Mutations in a nanobody designed against Cor

The target was the phage exclusion lipoprotein Cor from Erwinia rhapontici.

Target sequence: MEILRKSLLILVVVSSASCVTNTPPICHNTAHLSRGDYDIPIFDIRQGVNDKEYRSGSVFGYEWVKRGSFTYTGECDKLAYKVTQ

Starting nanobody, numbered sequentially rather than by an antibody scheme: QVQLVESGGGSVQAGGSLRLSCAASGSPLSDYDLGWFRQAPGKEREGVAALWPRLYIKYYADSVKGRFTVSLDNAKNTVYLQMNSLKPEDTALYYCAAAENGDSVDPDPSAFAYWGQGTQVTVSA

This is the structural model for those sequences.
Amino acid sequence: MEILRKSLLILVVVSSASCVTNTPPICHNTAHLSRGDYDIPIFDIRQGVNDKEYRSGSVFGYEWVKRGSFTYTGECDKLAYKVTQ
Amino acid sequence: QVQLVESGGGSVQAGGSLRLSCAASGSPLSDYDLGWFRQAPGKEREGVAALWPRLYIKYYADSVKGRFTVSLDNAKNTVYLQMNSLKPEDTALYYCAAAENGDSVDPDPSAFAYWGQGTQVTVSA
Repeated sequence: MEILRKSLLILVVVSSASCVTNTPPICHNTAHLSRGDYDIPIFDIRQGVNDKEYRSGSVFGYEWVKRGSFTYTGECDKLAYKVTQ
Repeated sequence: QVQLVESGGGSVQAGGSLRLSCAASGSPLSDYDLGWFRQAPGKEREGVAALWPRLYIKYYADSVKGRFTVSLDNAKNTVYLQMNSLKPEDTALYYCAAAENGDSVDPDPSAFAYWGQGTQVTVSA
């Protein structure tokens, strides 16, 4: 339990000593992980196959993250409404 | 390399608010992983909130979620902890901490190398 939570957090490694993180995020979503709540930067929003997807950089190890990975998306959903409509 | 000085602690009644400040000298805090920790008598030091400026990530422990906010003012080279809706359980010595490496988002005290002296927060019922 504690070991798994620490290991999971350690594996959230920014692959990006890269310039990609120079651009400020447009909003934040909340993810509840083993250590607690993390405010995760979102850099873009798109409509996926079943639901919205959020570009969170390398925090989750992939570019586009499904809405279900977050416990709160209210801030970003307001922007997605304004941007896509 | 970086030196940290906390301020803003004090006594307040439950439900009140305090803002802690951690001013840094020697290096820009935007180049560091930053954390607020607390330790009550007889307990282990625990992470309260953290900020990874390079990654735009913030962390909050479950016990303070929705009540505390961490922020960084680059112009003043100061990290803040805004504490609202304070409870007697928040009574502790609060520490500001920094780490040079940004390879992980680990809020554990062992991940941080530079520490301030601490500032006392006391919340009375």

Every structure and every effect on binding described here was predicted by computation, not measured.

The first variant combined p.Ile57Leu in the binder's CDR2 with p.Asp108Asn in its CDR3, and predicted affinity rose. Ile57 had rested against target Pro41 and Val59; in a shifted pose, Leu57 lay against target Tyr38, Ile40 and Ser58. Asp108 had only grazed target Arg35, and Asn108 made no lasting contact. Leucine, which branches farther from the backbone, may have fitted better, although neither mutation was tested alone. Both were carried into the running best.

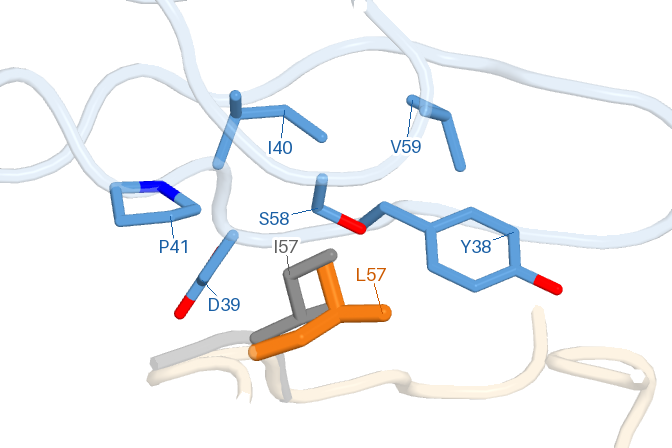
The p.Ile57Leu site near target Tyr38, Ile40, Pro41, Ser58 and Val59, with the old side chain gray, the new one orange and target residues blue. Dashes in these pictures mark polar contacts in a single prediction; some don't hold up in repeat predictions, and the text doesn't count them.

With p.Trp52Leu and p.Tyr56Leu, predicted binding was greatly reduced relative to the running best. Binder Trp52 had leaned on target Tyr38, while Tyr56 had covered target Pro24, Pro25 and Pro41 and hydrogen-bonded through its backbone to target His28. The variant could not be placed reliably. Aromatic rings pair well with prolines and other rings, so the smaller leucines plausibly offered too little surface.

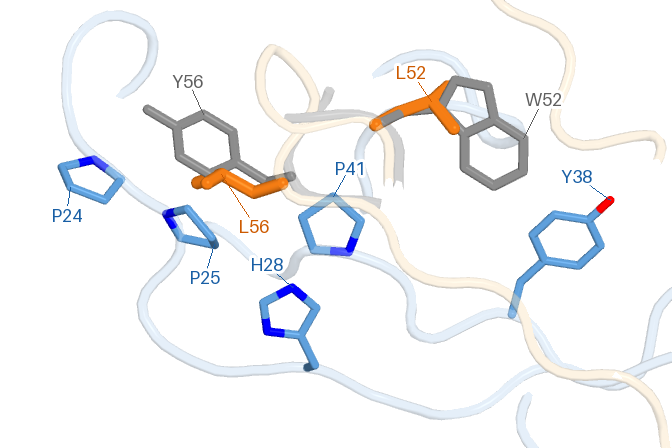
Mutations p.Trp52Leu and p.Tyr56Leu overlaid on the earlier pose, near target Pro24, Pro25, Tyr38 and Pro41.

Pairing p.Leu55Ile with p.Tyr56Met made the nanobody far less likely to bind, by the model. Binder Leu55 had only brushed target Pro41 and Ser58, so losing the Tyr56 ring from the target's prolines seemed the likelier cause. No dependable pose emerged to confirm this.

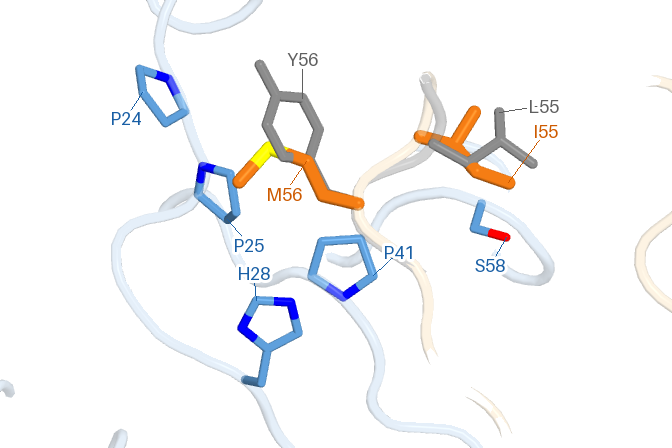
Mutations p.Leu55Ile and p.Tyr56Met overlaid on the earlier pose, near target Pro24, Pro25, Pro41 and Ser58.

The variant with p.Tyr56Phe and p.Val105Leu underperformed badly in silico. Phe56 kept the tyrosine's contacts, and binder Tyr60 gained one with target Asp39. Leu105 retained a backbone hydrogen bond to target Tyr38 but lost the valine's packing against target Tyr38 and Val59. That loss offered one explanation, though a cost from removing the Tyr56 hydroxyl could not be excluded.

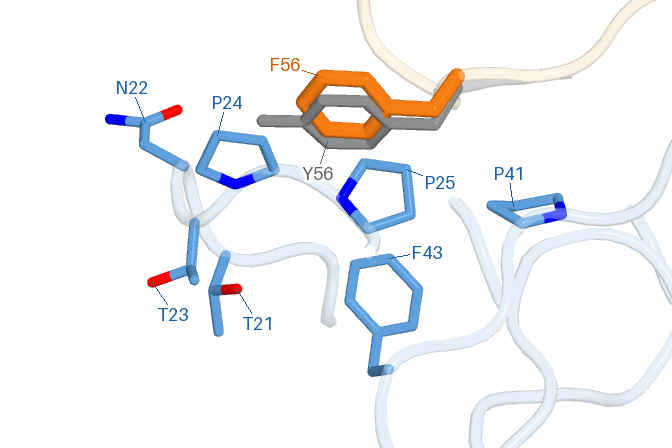
The p.Tyr56Phe site near target Pro24, Pro25 and Pro41, with the old binder overlaid on the new pose.

Predicted affinity fell with p.Trp52Phe and p.Val105Met. Unlike the tryptophan, Phe52 had no stable contact with target Tyr38. Met105 still touched target Val59 but gave up both the packing and the hydrogen bond at Tyr38. Each mutation thus loosened the hold on the same target residue, which probably accounted for the decline.

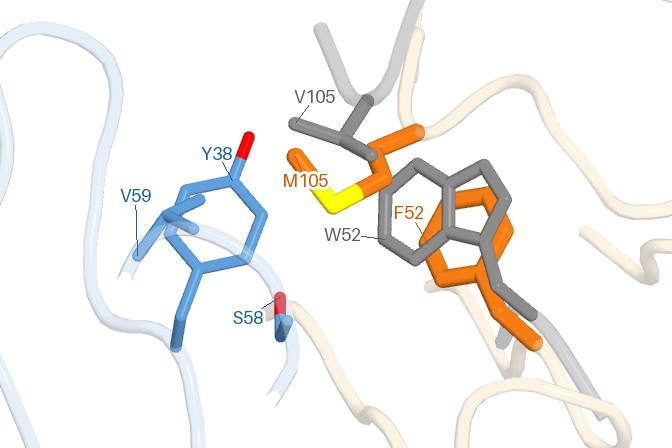
Mutations p.Trp52Phe and p.Val105Met beside target Tyr38, Ser58 and Val59.

The reversion p.Leu57Ile, together with p.Tyr59Ile, sharply reduced predicted binding. Binder Leu57 had sat against target Tyr38, Ile40 and Ser58, and binder Tyr59 against target Gly36 and Tyr38; the variant had no trustworthy pose. Since the starting design had formed an interface with Ile57, suspicion fell mainly on the loss of the flat ring at position 59.

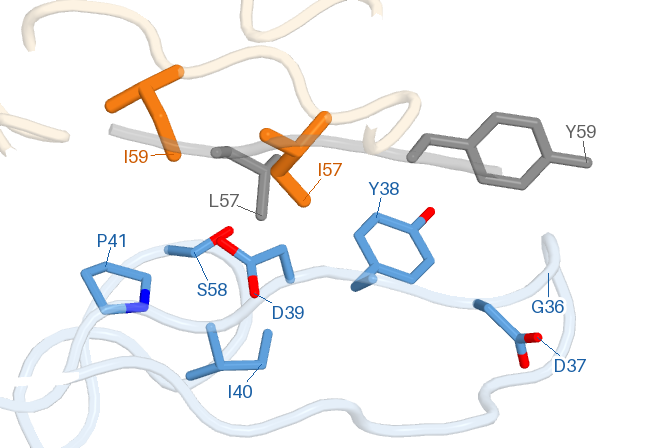
Mutations p.Leu57Ile and p.Tyr59Ile beside target Gly36, Tyr38, Ile40 and Ser58.

At the same positions, p.Leu57Arg and p.Tyr59Met caused a large fall in predicted affinity. Again the model found no convincing arrangement. A long, charged arginine may have been awkward beside target Tyr38 and Ile40, and a flexible methionine may have been a poor substitute for the ring over target Gly36.

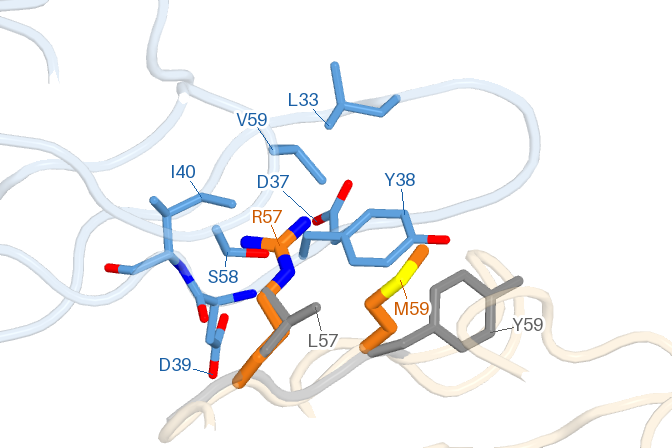
Mutations p.Leu57Arg and p.Tyr59Met overlaid on the earlier pose, near target Tyr38, Ile40 and Ser58.

Predicted binding was essentially unchanged by p.Asp106Asn with p.Asn108Asp. Binder position 106 lost its salt bridge to target Arg35, and position 108 had no regular partner either way. The salt bridge therefore appeared to contribute little, unless the relocated charge compensated. Neither mutation was kept.

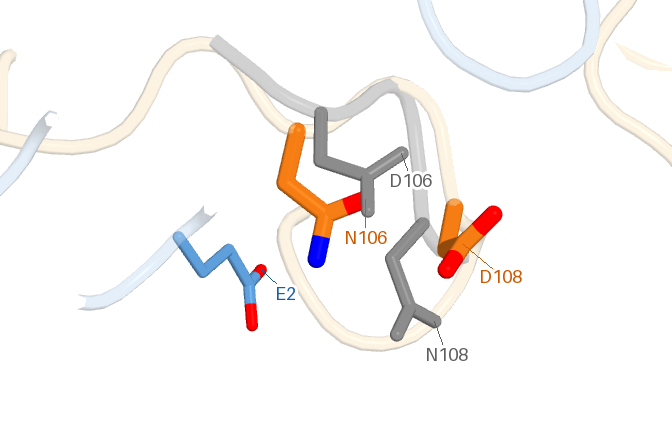
Mutations p.Asp106Asn and p.Asn108Asp with target Glu2, the old binder overlaid on the new pose.

A variant carrying p.Leu57Thr and p.Ser104Tyr outperformed the running best in silico. Thr57 gave up the leucine's contacts with target Tyr38 and Ile40 but stayed against target Ser58 and added a hydrogen bond to it. Position 104 made no persistent contact before or after, and binder Val105 lost its backbone hydrogen bond to target Tyr38. Matching a small hydroxyl side chain to the serine was a plausible, though not isolated, source of the gain. Both mutations were kept.

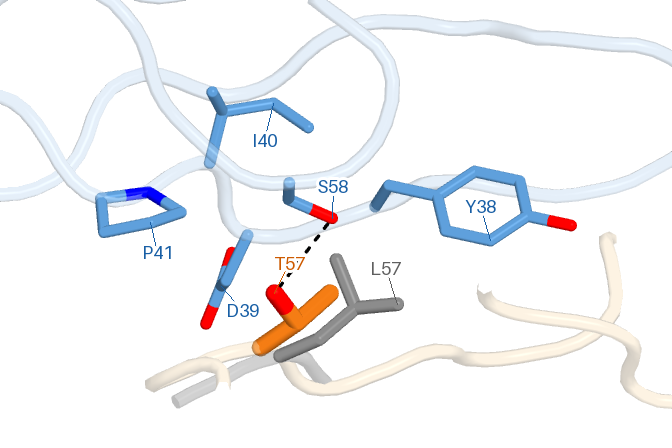
The p.Leu57Thr site beside target Tyr38, Ile40 and Ser58.

After p.Thr57Ala and p.Tyr59Phe, predicted affinity fell steeply. Ala57 lost the hydrogen bond and only skimmed target Asp39, Pro41 and Ser58. Phe59 still lay on target Gly36 and Tyr38, but binder Trp52 came away from Tyr38. The result was consistent with a useful threonine hydroxyl, although the tyrosine's hydroxyl disappeared in the same step.

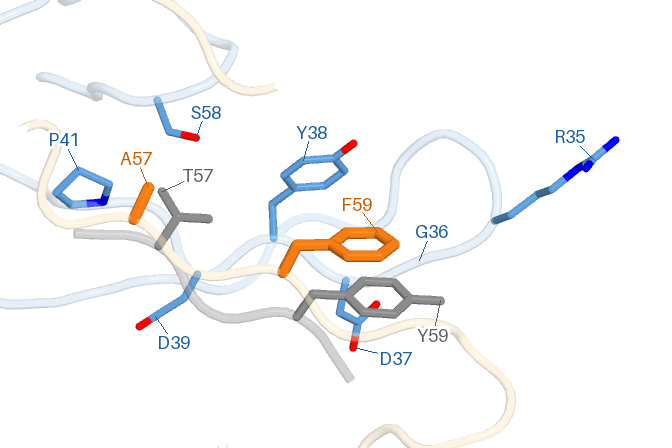
Mutations p.Thr57Ala and p.Tyr59Phe beside target Gly36, Tyr38 and Ser58.

By the model, p.Trp52Val with p.Tyr56Ile left the nanobody much less likely to bind. No reliable complex was obtained. These compact, beta-branched residues presumably could not cover target Tyr38 and the three target prolines as the aromatic side chains had.

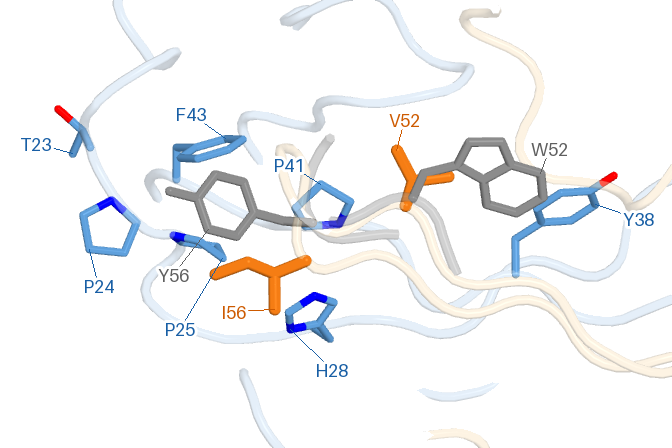
Mutations p.Trp52Val and p.Tyr56Ile overlaid on the earlier pose, near target Pro24, Pro25, Tyr38 and Pro41.

Combining p.Tyr56Val and p.Val105His greatly reduced predicted binding. The pose moved, and Val56 kept the backbone bond to target His28 but reached only Pro25 among the target's prolines. His105 stayed against target Tyr38, adding a backbone hydrogen bond to it and a contact with target Val59. Because position 105 gained contacts, the uncovered prolines seemed the better explanation.

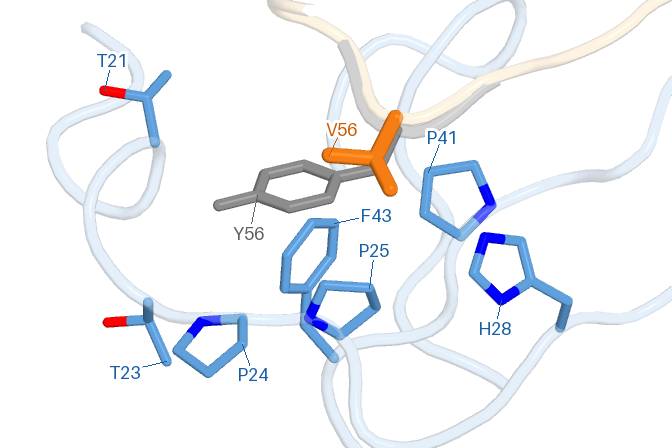
The p.Tyr56Val site beside target Pro24, Pro25, His28 and Pro41.

Predicted binding was improved by p.Asn101Gln with p.Val105Pro. Whereas Val105 had simply rested on target Tyr38, Pro105 also formed a backbone hydrogen bond to it and reached target Val59, as binder Tyr104 now did too. Position 101 had no consistent contact in either form. Proline restricts the backbone and may have held CDR3 in a suitable shape, though its effect was not separated from that of Gln101. Both entered the running best.

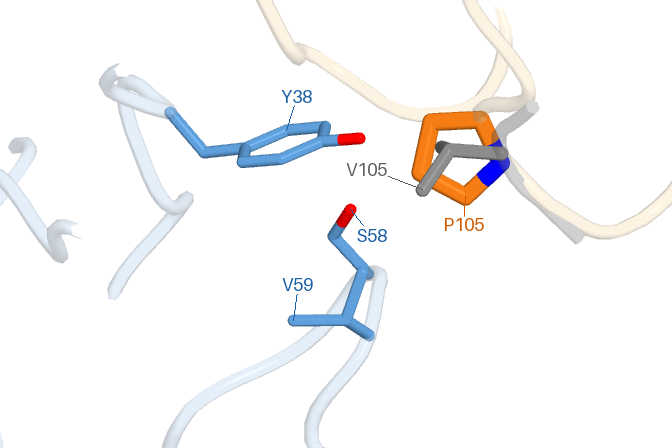
The p.Val105Pro site beside target Tyr38, Ser58 and Val59.

The pair p.Leu55Gly and p.Pro105Leu underperformed by a wide margin in silico. Leu105 touched target Ser58 in place of the proline's contacts with target Tyr38 and Val59. Position 55 remained peripheral, with Gly55 just grazing target Pro41. The lost CDR3 contacts probably mattered, and glycine may also have loosened CDR2.

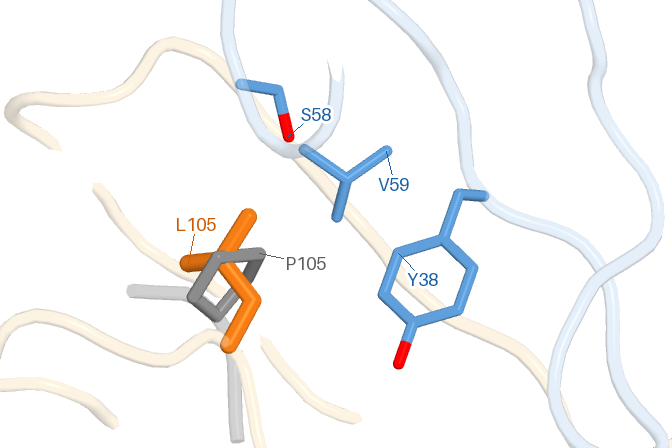
The p.Pro105Leu site beside target Tyr38, Ser58 and Val59.

When p.Lys58Arg accompanied p.Pro105Leu, predicted affinity fell. Binder Arg58 kept the lysine's backbone pairing with target Asp39, added a salt bridge to it, and lay against both it and target His28. However, the pose shifted and Leu105 made only glancing contacts, while binder Tyr104 left target Val59 and binder Asp62 stopped packing against target Arg35. Any benefit from arginine was apparently outweighed.

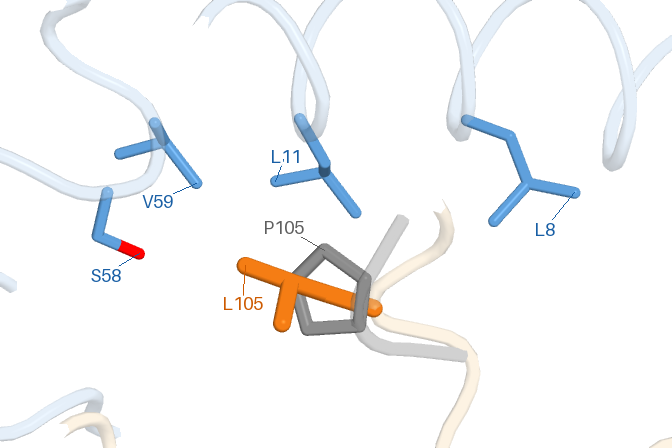
The p.Pro105Leu site near target Leu8, Leu11, Ser58 and Val59, with the old binder overlaid on the new pose.

With p.Leu55Ile and p.Tyr59His, the model rated binding far less likely. Ile55 remained as marginal as the leucine. His59 kept contact with target Tyr38 and hydrogen-bonded to the backbone of target Arg35, but no longer covered target Gly36. Binder Asp62 also lost its hydrogen bond to target His32 and its backbone pairing and packing with Arg35, suggesting that the smaller ring had unsettled the neighbouring interface.

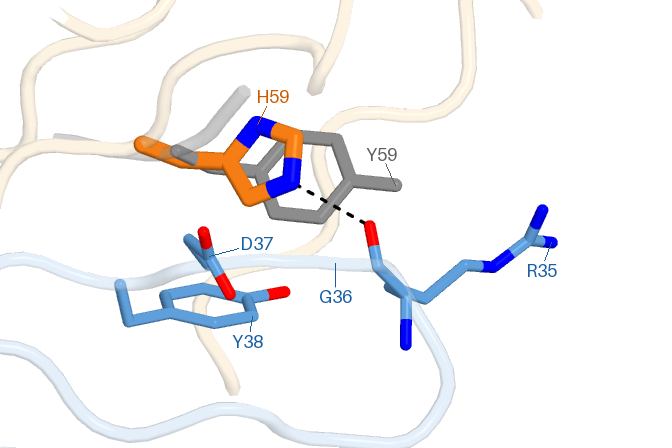
The p.Tyr59His site beside target Arg35, Gly36, Asp37 and Tyr38.

Predicted binding was strongly reduced by p.Tyr56Met with p.Lys58Tyr. Met56 traded target Pro24 for Phe43 while keeping the other contacts at that position. Tyr58 preserved the backbone bond to target Asp39 and added packing there, but binder Asp62 lost its packing against target Arg35. These modest changes did not readily explain so large a drop.

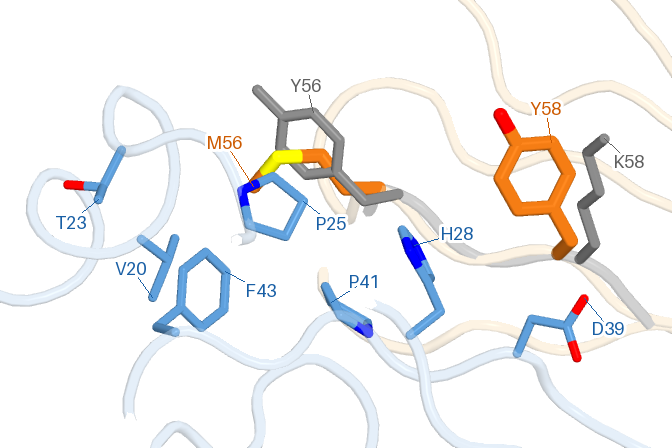
Mutations p.Tyr56Met and p.Lys58Tyr beside target Pro25, His28, Asp39, Pro41 and Phe43.

The best design overall carried p.Ile57Thr, p.Asn101Gln, p.Ser104Tyr, p.Val105Pro and p.Asp108Asn. It far outperformed the starting nanobody in silico, and its interface was predicted with moderate confidence.

Final sequence: QVQLVESGGGSVQAGGSLRLSCAASGSPLSDYDLGWFRQAPGKEREGVAALWPRLYTKYYADSVKGRFTVSLDNAKNTVYLQMNSLKPEDTALYYCAAAEQGDYPDPNPSAFAYWGQGTQVTVSA

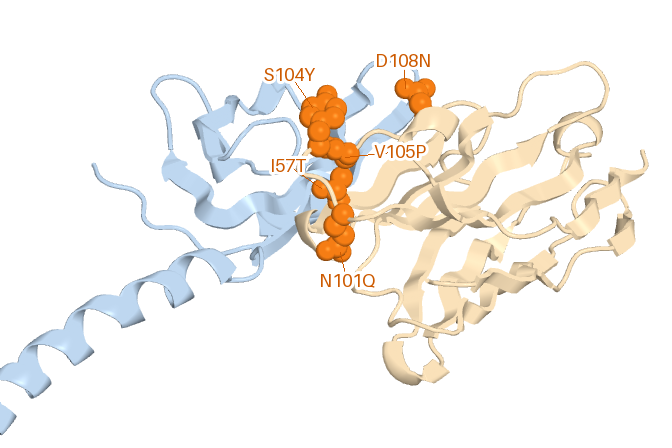
The final complex, with the target pale blue, the binder pale orange and side chains that differ from the start as orange spheres.

The predictions favored a binder that surrounded target Tyr38 with rings: tryptophan at position 52, tyrosine at 59 and proline at 105, with Pro105 and Tyr104 also meeting target Val59. They favored tyrosine at 56 over target Pro24, Pro25 and Pro41, and a small hydrogen-bonding threonine at 57 beside target Ser58. Underlying these contacts, the backbones of binder Lys58, Tyr60 and Asp62 paired with target Asp39, Asp37 and Arg35, respectively, and binder Lys65 formed a salt bridge with target Asp37.

The changes to avoid were replacements of binder Trp52, Tyr56 or Tyr59, even by other aromatics, and leucine or methionine at 105. Every variant containing one had lower predicted affinity, although each also carried a second mutation. Salt bridges from binder positions 58 and 106 appeared to count for less than keeping the target's Tyr38 and prolines closely covered.